# Tuning a nanobody against a helical surface of a Sulfolobus protein

The surface this nanobody covers is made of helices, with hydrophobic and aromatic side chains running between polar and charged ones. It belongs to a conserved protein from Sulfolobus acidocaldarius, and the sequence used may be just one domain. Every structure and binding change described here is a computer prediction, not an experimental observation.

Target sequence: MSIDKDFLLIQDMILAKTSIEKALLHVNSRNEKTVYSWVQRELSGFFRKYSKNKDLANDIIKIQECISKEDYICLKQQLLSTKKKIEDQIDLLYKSMYRRAS

Starting nanobody: QVQLVESGGGSVQAGGSLRLSCVASGDTSSVYRYGWFRQAPGKEREGVAALIPSDGKTYYADSVKGRFTVSLDNAKNTVYLQMNSLKPEDTALYYCAAIRIRRGSDGRYLFTAYWGQGTQVTVSA

Residues are numbered sequentially along each chain, not by an antibody scheme. At the start, the binder's CDR1 and CDR2 loops meet target Phe7, with CDR1 also reaching target Gln11 and Tyr94. CDR3 lies against target Ile14, Ile90, Tyr94 and an acidic stretch formed by Glu87, Asp88 and Asp91. The framework covers target Leu15 and Thr18 and forms a salt bridge with target Arg48.

Each candidate makes replacements in the incumbent, the best binder so far, and is compared with it.

## 1. Ser54Arg and Gly104Leu

Ser54Arg in CDR2 and Gly104Leu in CDR3 leave predicted binding essentially unchanged. Neither position keeps a steady contact with the target, before or after, so the new charge and bulk seem to have nothing to act on. The starting design remains the incumbent.

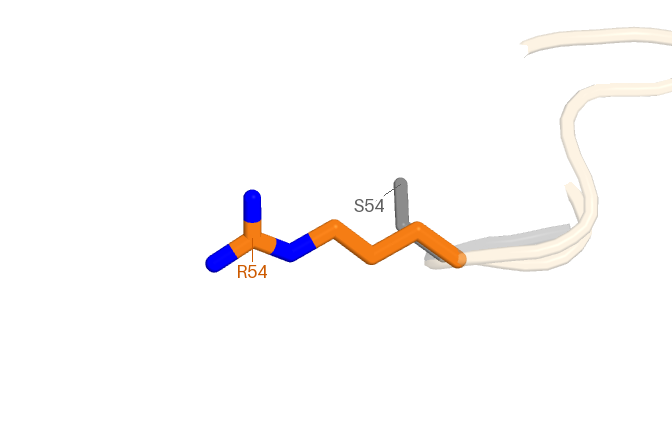
Ser54Arg, with no target residue near enough to draw; close-ups show the old side chain in gray, the new one in orange and target residues in blue. The close-ups each come from a single predicted structure, whose polar contacts are dashed; some don't hold up in repeat predictions, and the text doesn't count them.

## 2. Tyr32Phe and Arg33Phe

Together, Tyr32Phe and Arg33Phe in CDR1 are predicted to boost binding. Binder Phe32 keeps the tyrosine's contact with target Tyr94 and adds Tyr98. Binder Phe33 gives up arginine's hydrogen bonds to target Gln11 and the Phe7 backbone, but still rests against both residues and now reaches Ile14. Binder Trp115 loses its hydrogen bond to target Thr18.

Broader nonpolar contact probably outweighs the lost bonds on this oily patch. Both replacements enter the incumbent.

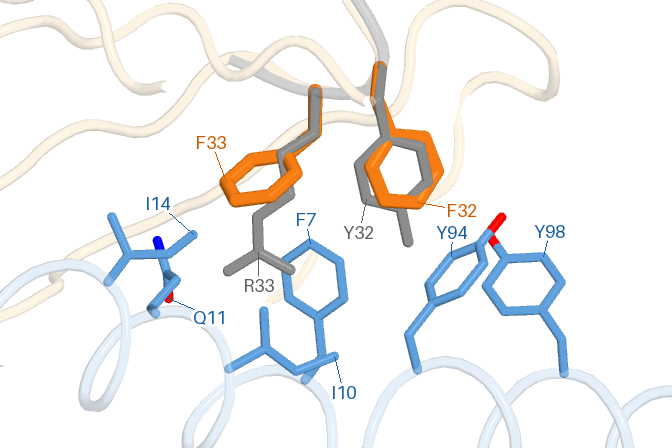
Arg33Phe and Tyr32Phe with target Phe7, Ile10, Gln11, Ile14, Tyr94 and Tyr98.

## 3. Phe32Leu, Phe33Leu and Tyr109His

Phe32Leu and Phe33Leu in CDR1, with Tyr109His in CDR3, are computed to be very unfavorable. The model cannot place this candidate reliably, so its contacts are unknown. The original rings lay against target Phe7, Tyr94 and Tyr98, among others, and leucine and histidine may cover them too poorly. The incumbent stays.

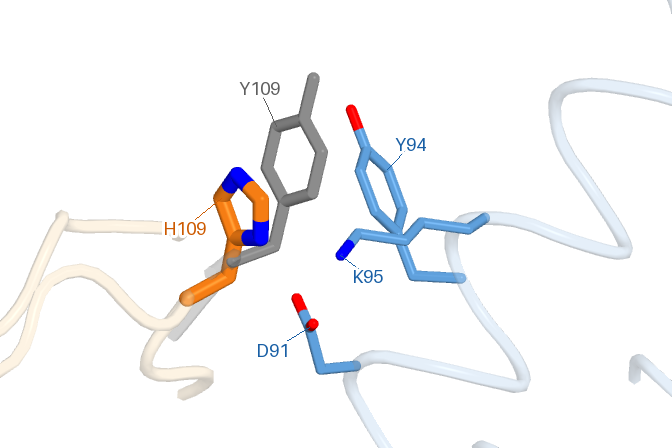
Tyr109His beside target Asp91, Tyr94 and Lys95.

## 4. Tyr109Met and Leu110Lys

With Tyr109Met and Leu110Lys in CDR3, predicted affinity is much lower. Binder Met109 keeps the backbone hydrogen bond to target Asp91 and still touches Tyr94, but lets go of Lys95. The backbone bond from binder Gly107 to target Lys95 also disappears.

Binder Leu110 rested on target Glu87, yet the lysine finds no lasting contact there. A nearby opposite charge does not guarantee a salt bridge. Neither replacement is kept.

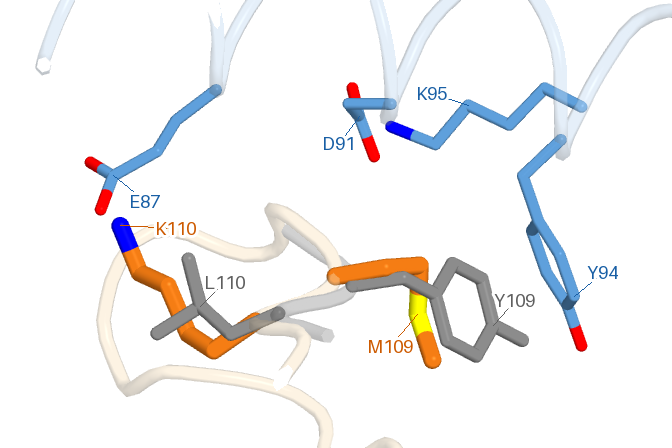
Tyr109Met and Leu110Lys with target Glu87, Asp91, Tyr94 and Lys95.

## 5. Tyr59Thr and Tyr109Phe

Combining Tyr59Thr in CDR2 with Tyr109Phe in CDR3 is predicted to be harmless, but no real gain. Binder Thr59 still touches target Asp4 and Phe7 and adds Leu8. Binder Phe109 reproduces the tyrosine's contacts with target Asp91, Tyr94 and Lys95, suggesting that the hydroxyl is dispensable. Binder Arg103 comes near the similarly charged target Lys95. The incumbent is retained.

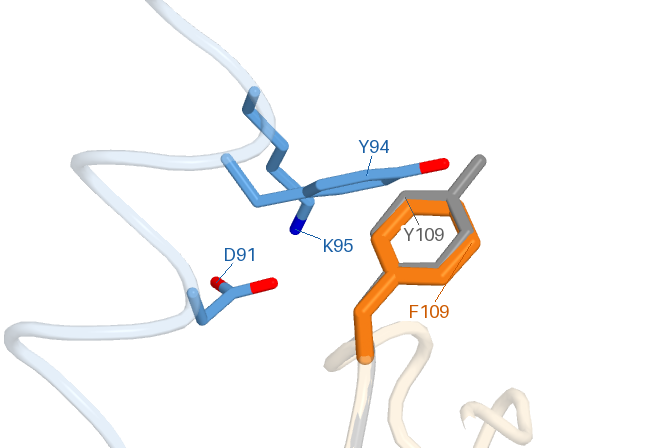
Tyr109Phe next to target Asp91, Tyr94 and Lys95.

## 6. Phe33Trp and Phe111Trp

Phe33Trp in CDR1 and Phe111Trp in CDR3 are predicted to diminish binding. Binder Trp33 exchanges target Ile14 for Ile10 and hydrogen-bonds to Gln11. Binder Trp111 adds target Ile10 and Ile14 to its contacts with Ile90 and Tyr94, while binder Ala50 comes off target Phe7.

The added contacts do not explain the decline, though the bulky rings may crowd each other around target Ile10. Both are dropped.

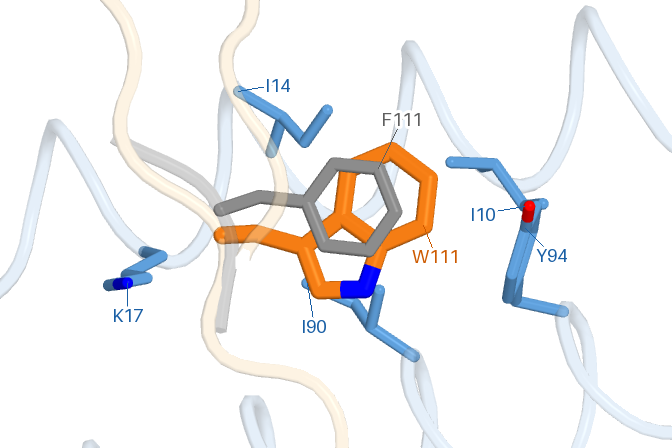
Phe111Trp among target Ile10, Ile14, Lys17, Ile90 and Tyr94.

## 7. Phe33Leu and Arg108Tyr

Predicted binding is sharply reduced by Phe33Leu in CDR1 and Arg108Tyr in CDR3. Binder Leu33 falls short of target Ile14, and binder Ala50 loses target Phe7, although binder Phe111 picks up target Ile10. Binder Tyr108 lies against target Asp88 and Asp91 but cannot form arginine's salt bridge to Asp88.

Removing the charge near target Lys84 evidently does not compensate for these losses. The incumbent holds.

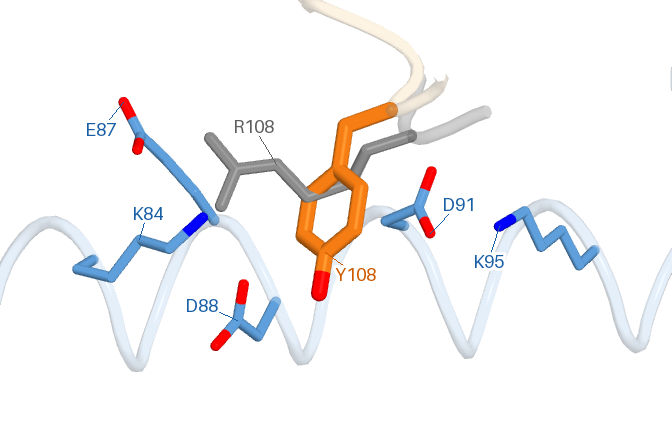
Arg108Tyr with target Lys84, Glu87, Asp88, Asp91 and Lys95.

## 8. Gly35Lys and Ala50Asn

Gly35Lys in CDR1 plus Ala50Asn in CDR2 is predicted to be very harmful, and no trustworthy bound arrangement emerges. In the incumbent, binder Gly35 just grazes target Gln11 and binder Ala50 touches target Phe7. Small residues may be what lets that helix approach, leaving little room for larger polar ones. Neither is adopted.

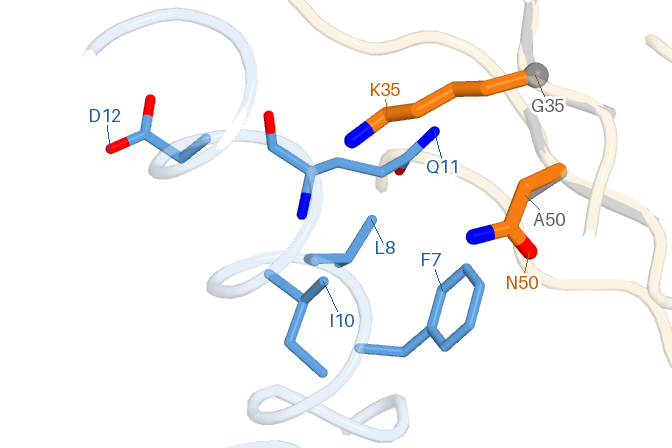
Ala50Asn and Gly35Lys laid onto the earlier design's pose, near target Phe7, Leu8, Ile10, Gln11 and Asp12.

## 9. Phe32Glu and Ala50Asp

Phe32Glu in CDR1 and Ala50Asp in CDR2 give lower predicted affinity. Binder Glu32 hydrogen-bonds to target Tyr94 but loses Tyr98. Binder Asp50 leaves target Phe7 to hydrogen-bond with Gln11, which binder Phe33 no longer touches.

Carboxylates are costly to remove from water, and the new bonds probably repay neither that cost nor the lost nonpolar contact. The incumbent carries on.

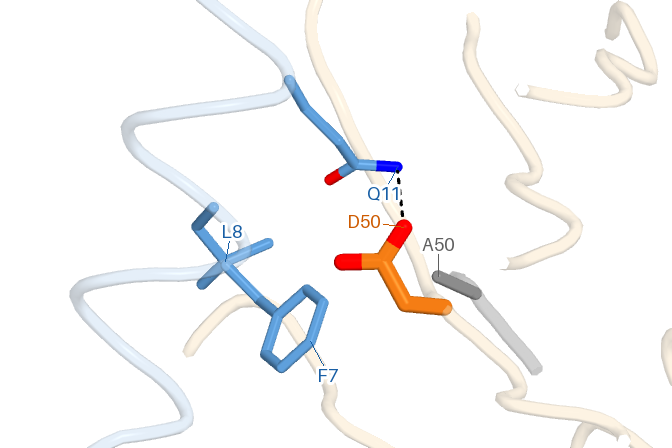
Ala50Asp beside target Phe7, Leu8 and Gln11.

## 10. Ala50Trp and Tyr109Arg

The pairing of Ala50Trp in CDR2 and Tyr109Arg in CDR3 is computed to be strongly unfavorable. Binder Trp50 spreads over target Phe7, Leu8 and Gln11, and binder Phe32 gains target Met97. Binder Arg109 makes a salt bridge with target Asp91, but loses the backbone bond to it and puts a positive charge near target Lys95.

Binder Gly107 and Arg108 also lose their contacts with target Lys95 and Asp91, respectively, suggesting an unseated CDR3. The candidate is set aside.

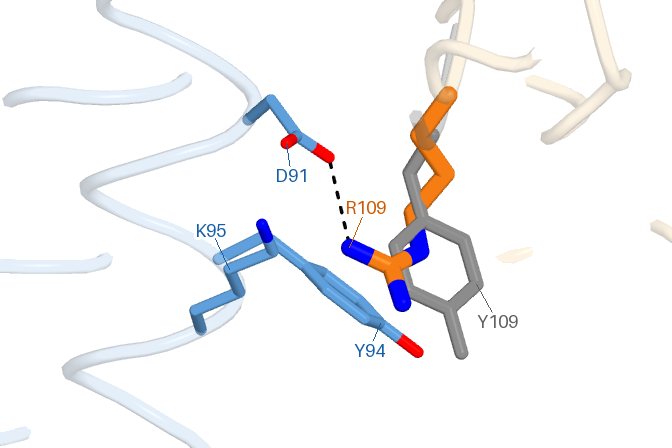
Tyr109Arg with target Asp91, Tyr94 and Lys95.

## 11. Phe32Tyr, Arg108Trp and Leu110His

Phe32Tyr in CDR1, with Arg108Trp and Leu110His in CDR3, is predicted to diminish binding greatly. The complex is too uncertain to read contacts from. Binder Tyr32 was compatible with the starting pose, so suspicion falls more on CDR3, where tryptophan cannot form a salt bridge with target Asp88 and histidine replaces the leucine against target Glu87. The incumbent is unaltered.

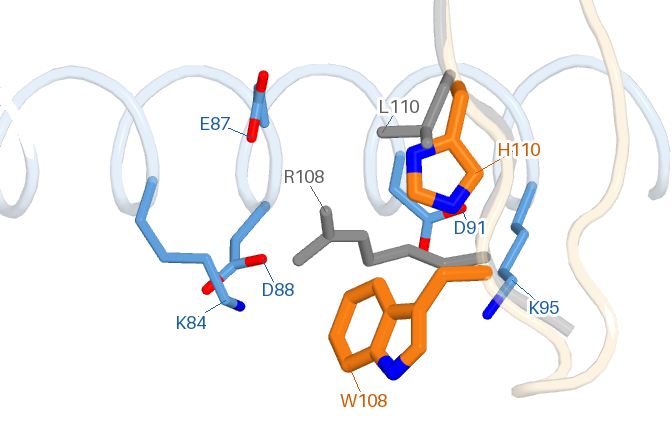
Arg108Trp and Leu110His near target Lys84, Glu87, Asp88, Asp91 and Lys95.

## 12. Pro53Lys, Tyr109Phe and Phe111Leu

With Pro53Lys in CDR2 and Tyr109Phe and Phe111Leu in CDR3, predicted affinity is higher. Binder Phe109 preserves the tyrosine's contacts. Binder Leu111 keeps the backbone bond to target Lys17 and the contact with Ile90, but gives up Tyr94.

Binder position 53 has no steady contact either way, yet nearby Lys57 gains a salt bridge to target Asp4. Removing proline may let CDR2 adjust, and leucine may fit more easily, though the contributions cannot be separated. All three join the incumbent.

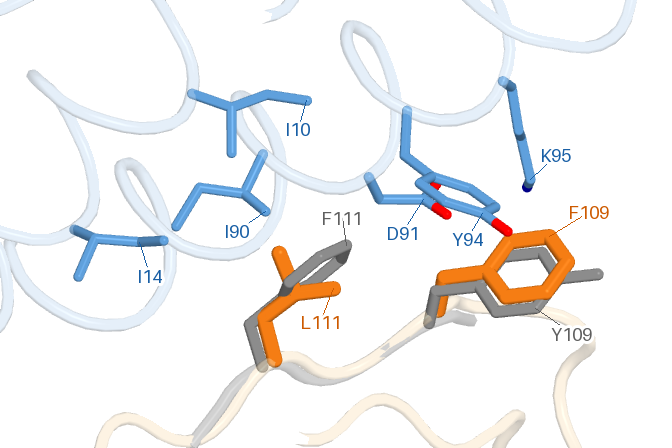
Phe111Leu and Tyr109Phe with target Ile10, Ile14, Ile90, Asp91, Tyr94 and Lys95.

## 13. Asp55Ser and Tyr59Thr

Asp55Ser and Tyr59Thr, both in CDR2, leave predicted binding greatly reduced. The contacts offer no explanation: binder Thr59 touches target Asp4 and Phe7 as tyrosine did, and binder position 55 stays clear of the target. Since Tyr59Thr was tolerated in candidate 5, Asp55 may help shape the binder's loop. The incumbent stands.

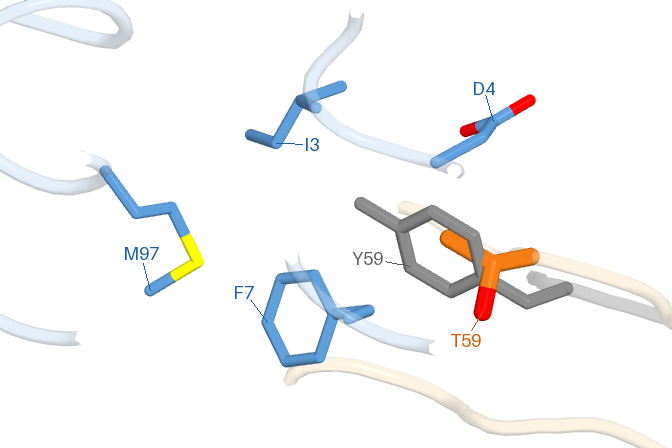
Tyr59Thr near target Ile3, Asp4, Phe7 and Met97.

## 14. Tyr59Thr and Gly104Leu

Tyr59Thr in CDR2 with Gly104Leu in CDR3 is predicted to be helpful. Here binder Thr59 leaves target Asp4, stays on Phe7 and hydrogen-bonds to Gln11. Binder Trp115 regains its contact and hydrogen bond with target Thr18, while binder Phe33 loses target Ile14. Binder Leu104 makes no steady contact.

Both replacements appeared earlier without a gain, so the benefit seems to depend on context, perhaps through a small shift in how the binder sits. This candidate becomes the incumbent.

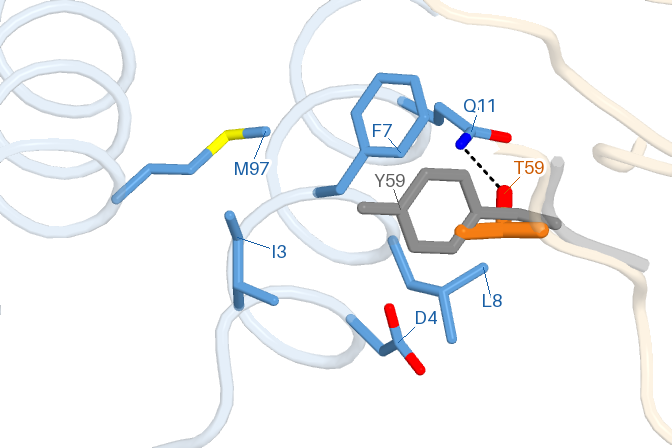
Tyr59Thr with target Ile3, Asp4, Phe7, Leu8, Gln11 and Met97.

## 15. Ala50Tyr and Leu110Met

Ala50Tyr in CDR2 and Leu110Met in CDR3 are predicted to be severely harmful, and the model settles on no dependable pose. Tyrosine may be too large for alanine's place against target Phe7, consistent with the other enlargements of binder position 50. Methionine could also fit target Glu87 less well than leucine. Both are discarded.

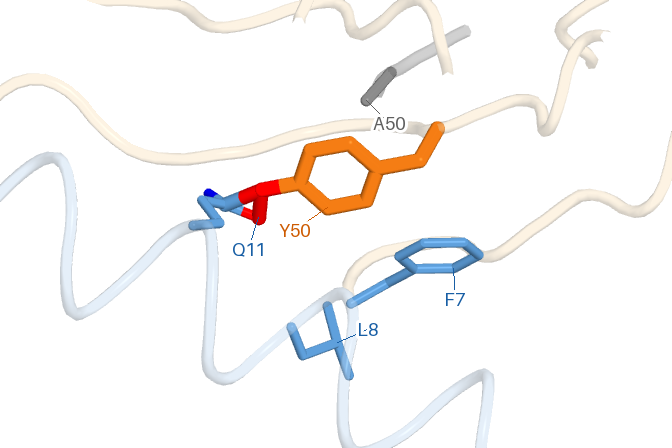
Ala50Tyr beside target Phe7, Leu8 and Gln11.

## 16. Phe109Asn and Leu111Lys

Predicted affinity is far lower with Phe109Asn and Leu111Lys in CDR3. Without a reliable pose, only the old contacts can guide us. Binder Phe109 covered target Tyr94 and Lys95, and binder Leu111 met target Ile90. An amide and a charged amine probably suit these sites poorly, especially with target Lys17 nearby. The incumbent is kept.

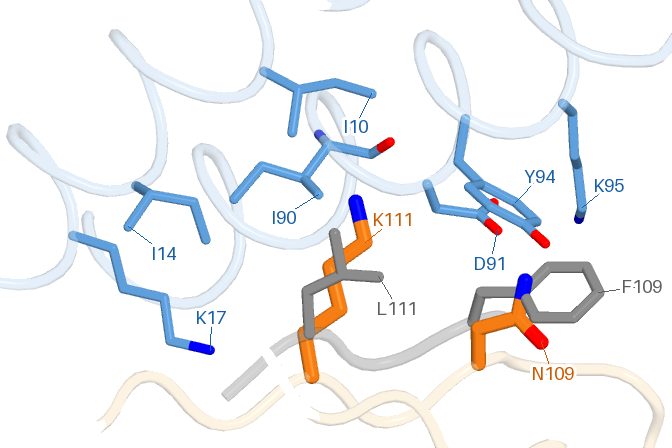
Leu111Lys and Phe109Asn laid onto the earlier design's pose, with target Ile10, Ile14, Lys17, Ile90, Asp91, Tyr94 and Lys95.

## 17. Phe109Tyr and Leu111Phe

Phe109Tyr and Leu111Phe, which restore the starting CDR3 residues at these positions, are computed to be highly unfavorable. Binder Tyr109 keeps the same contacts, and binder Phe111 regains target Tyr94. In CDR1, Phe33 gains target Ile10 and Ile14, while Phe32 trades target Met97 for Phe7. Binder Thr59 loses its hydrogen bond to target Gln11.

The larger residue at 111 may shift its neighbors, but the contacts only partly explain so large a drop. The reversal is not kept, and it suggests that this pair contributed to candidate 12's predicted gain.

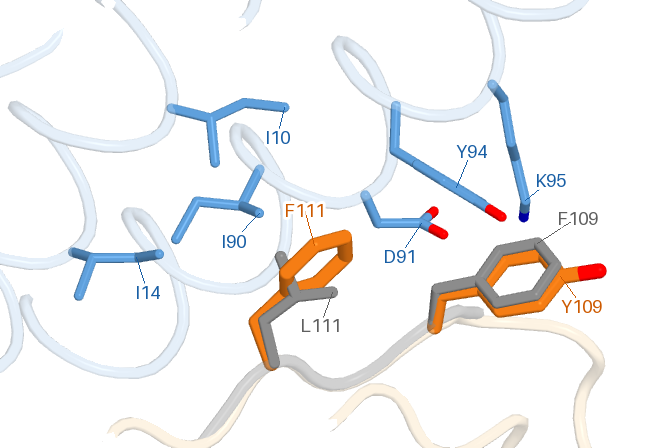
Leu111Phe and Phe109Tyr among target Ile10, Ile14, Ile90, Asp91, Tyr94 and Lys95.

## What this target wants from a binder

The best design is candidate 14, carrying Tyr32Phe, Arg33Phe, Pro53Lys, Tyr59Thr, Gly104Leu, Tyr109Phe and Phe111Leu. Its modelled interface is confident, and its predicted binding is much improved over the start.

Final nanobody: QVQLVESGGGSVQAGGSLRLSCVASGDTSSVFFYGWFRQAPGKEREGVAALIKSDGKTTYADSVKGRFTVSLDNAKNTVYLQMNSLKPEDTALYYCAAIRIRRLSDGRFLLTAYWGQGTQVTVSA

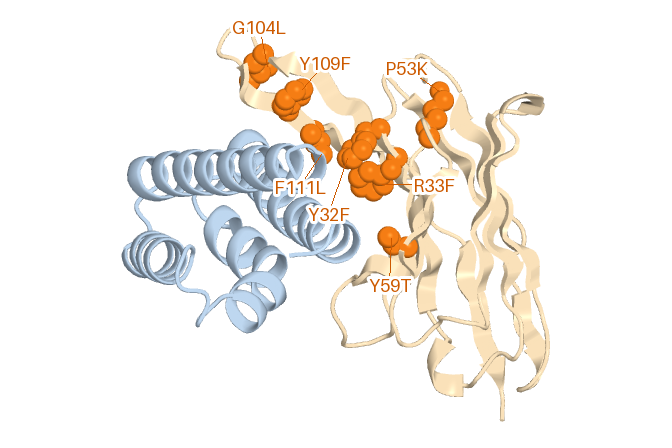
The whole final complex, with the target in pale blue, the binder in pale orange and side chains that differ from the start as orange spheres.

Every candidate combined replacements, so preferences at single positions are inferences. The predictions favor nonpolar coverage of moderate size. That means phenylalanine at binder 32 against target Tyr94, Met97 and Tyr98, at binder 33 against target Phe7 and Gln11, and at binder 109 against target Tyr94 and Lys95. They favor leucine at binder 110 and 111, against target Glu87 and Ile90, and a small alanine at binder 50 beside target Phe7.

Around that core, the favored design has salt bridges from binder Arg108 to target Asp88 and from binder Lys57 to target Asp4, plus a hydrogen bond from binder Thr59 to target Gln11. The CDR3 backbone bonds to target Lys17, Asp91 and Lys95. The framework contacts with target Leu15, Thr18 and Arg48 remain, though those binder positions were never varied.

The predictions discourage enlarging binder 35 or 50, putting tryptophan at both 33 and 111, replacing Arg108 with an aromatic residue, and giving up the phenyl ring at 32, 33 or 109. Binder Asp55 may be worth keeping even though it makes no steady target contact. Extra contacts alone are a poor guide here, since several candidates gain them while predicted affinity falls.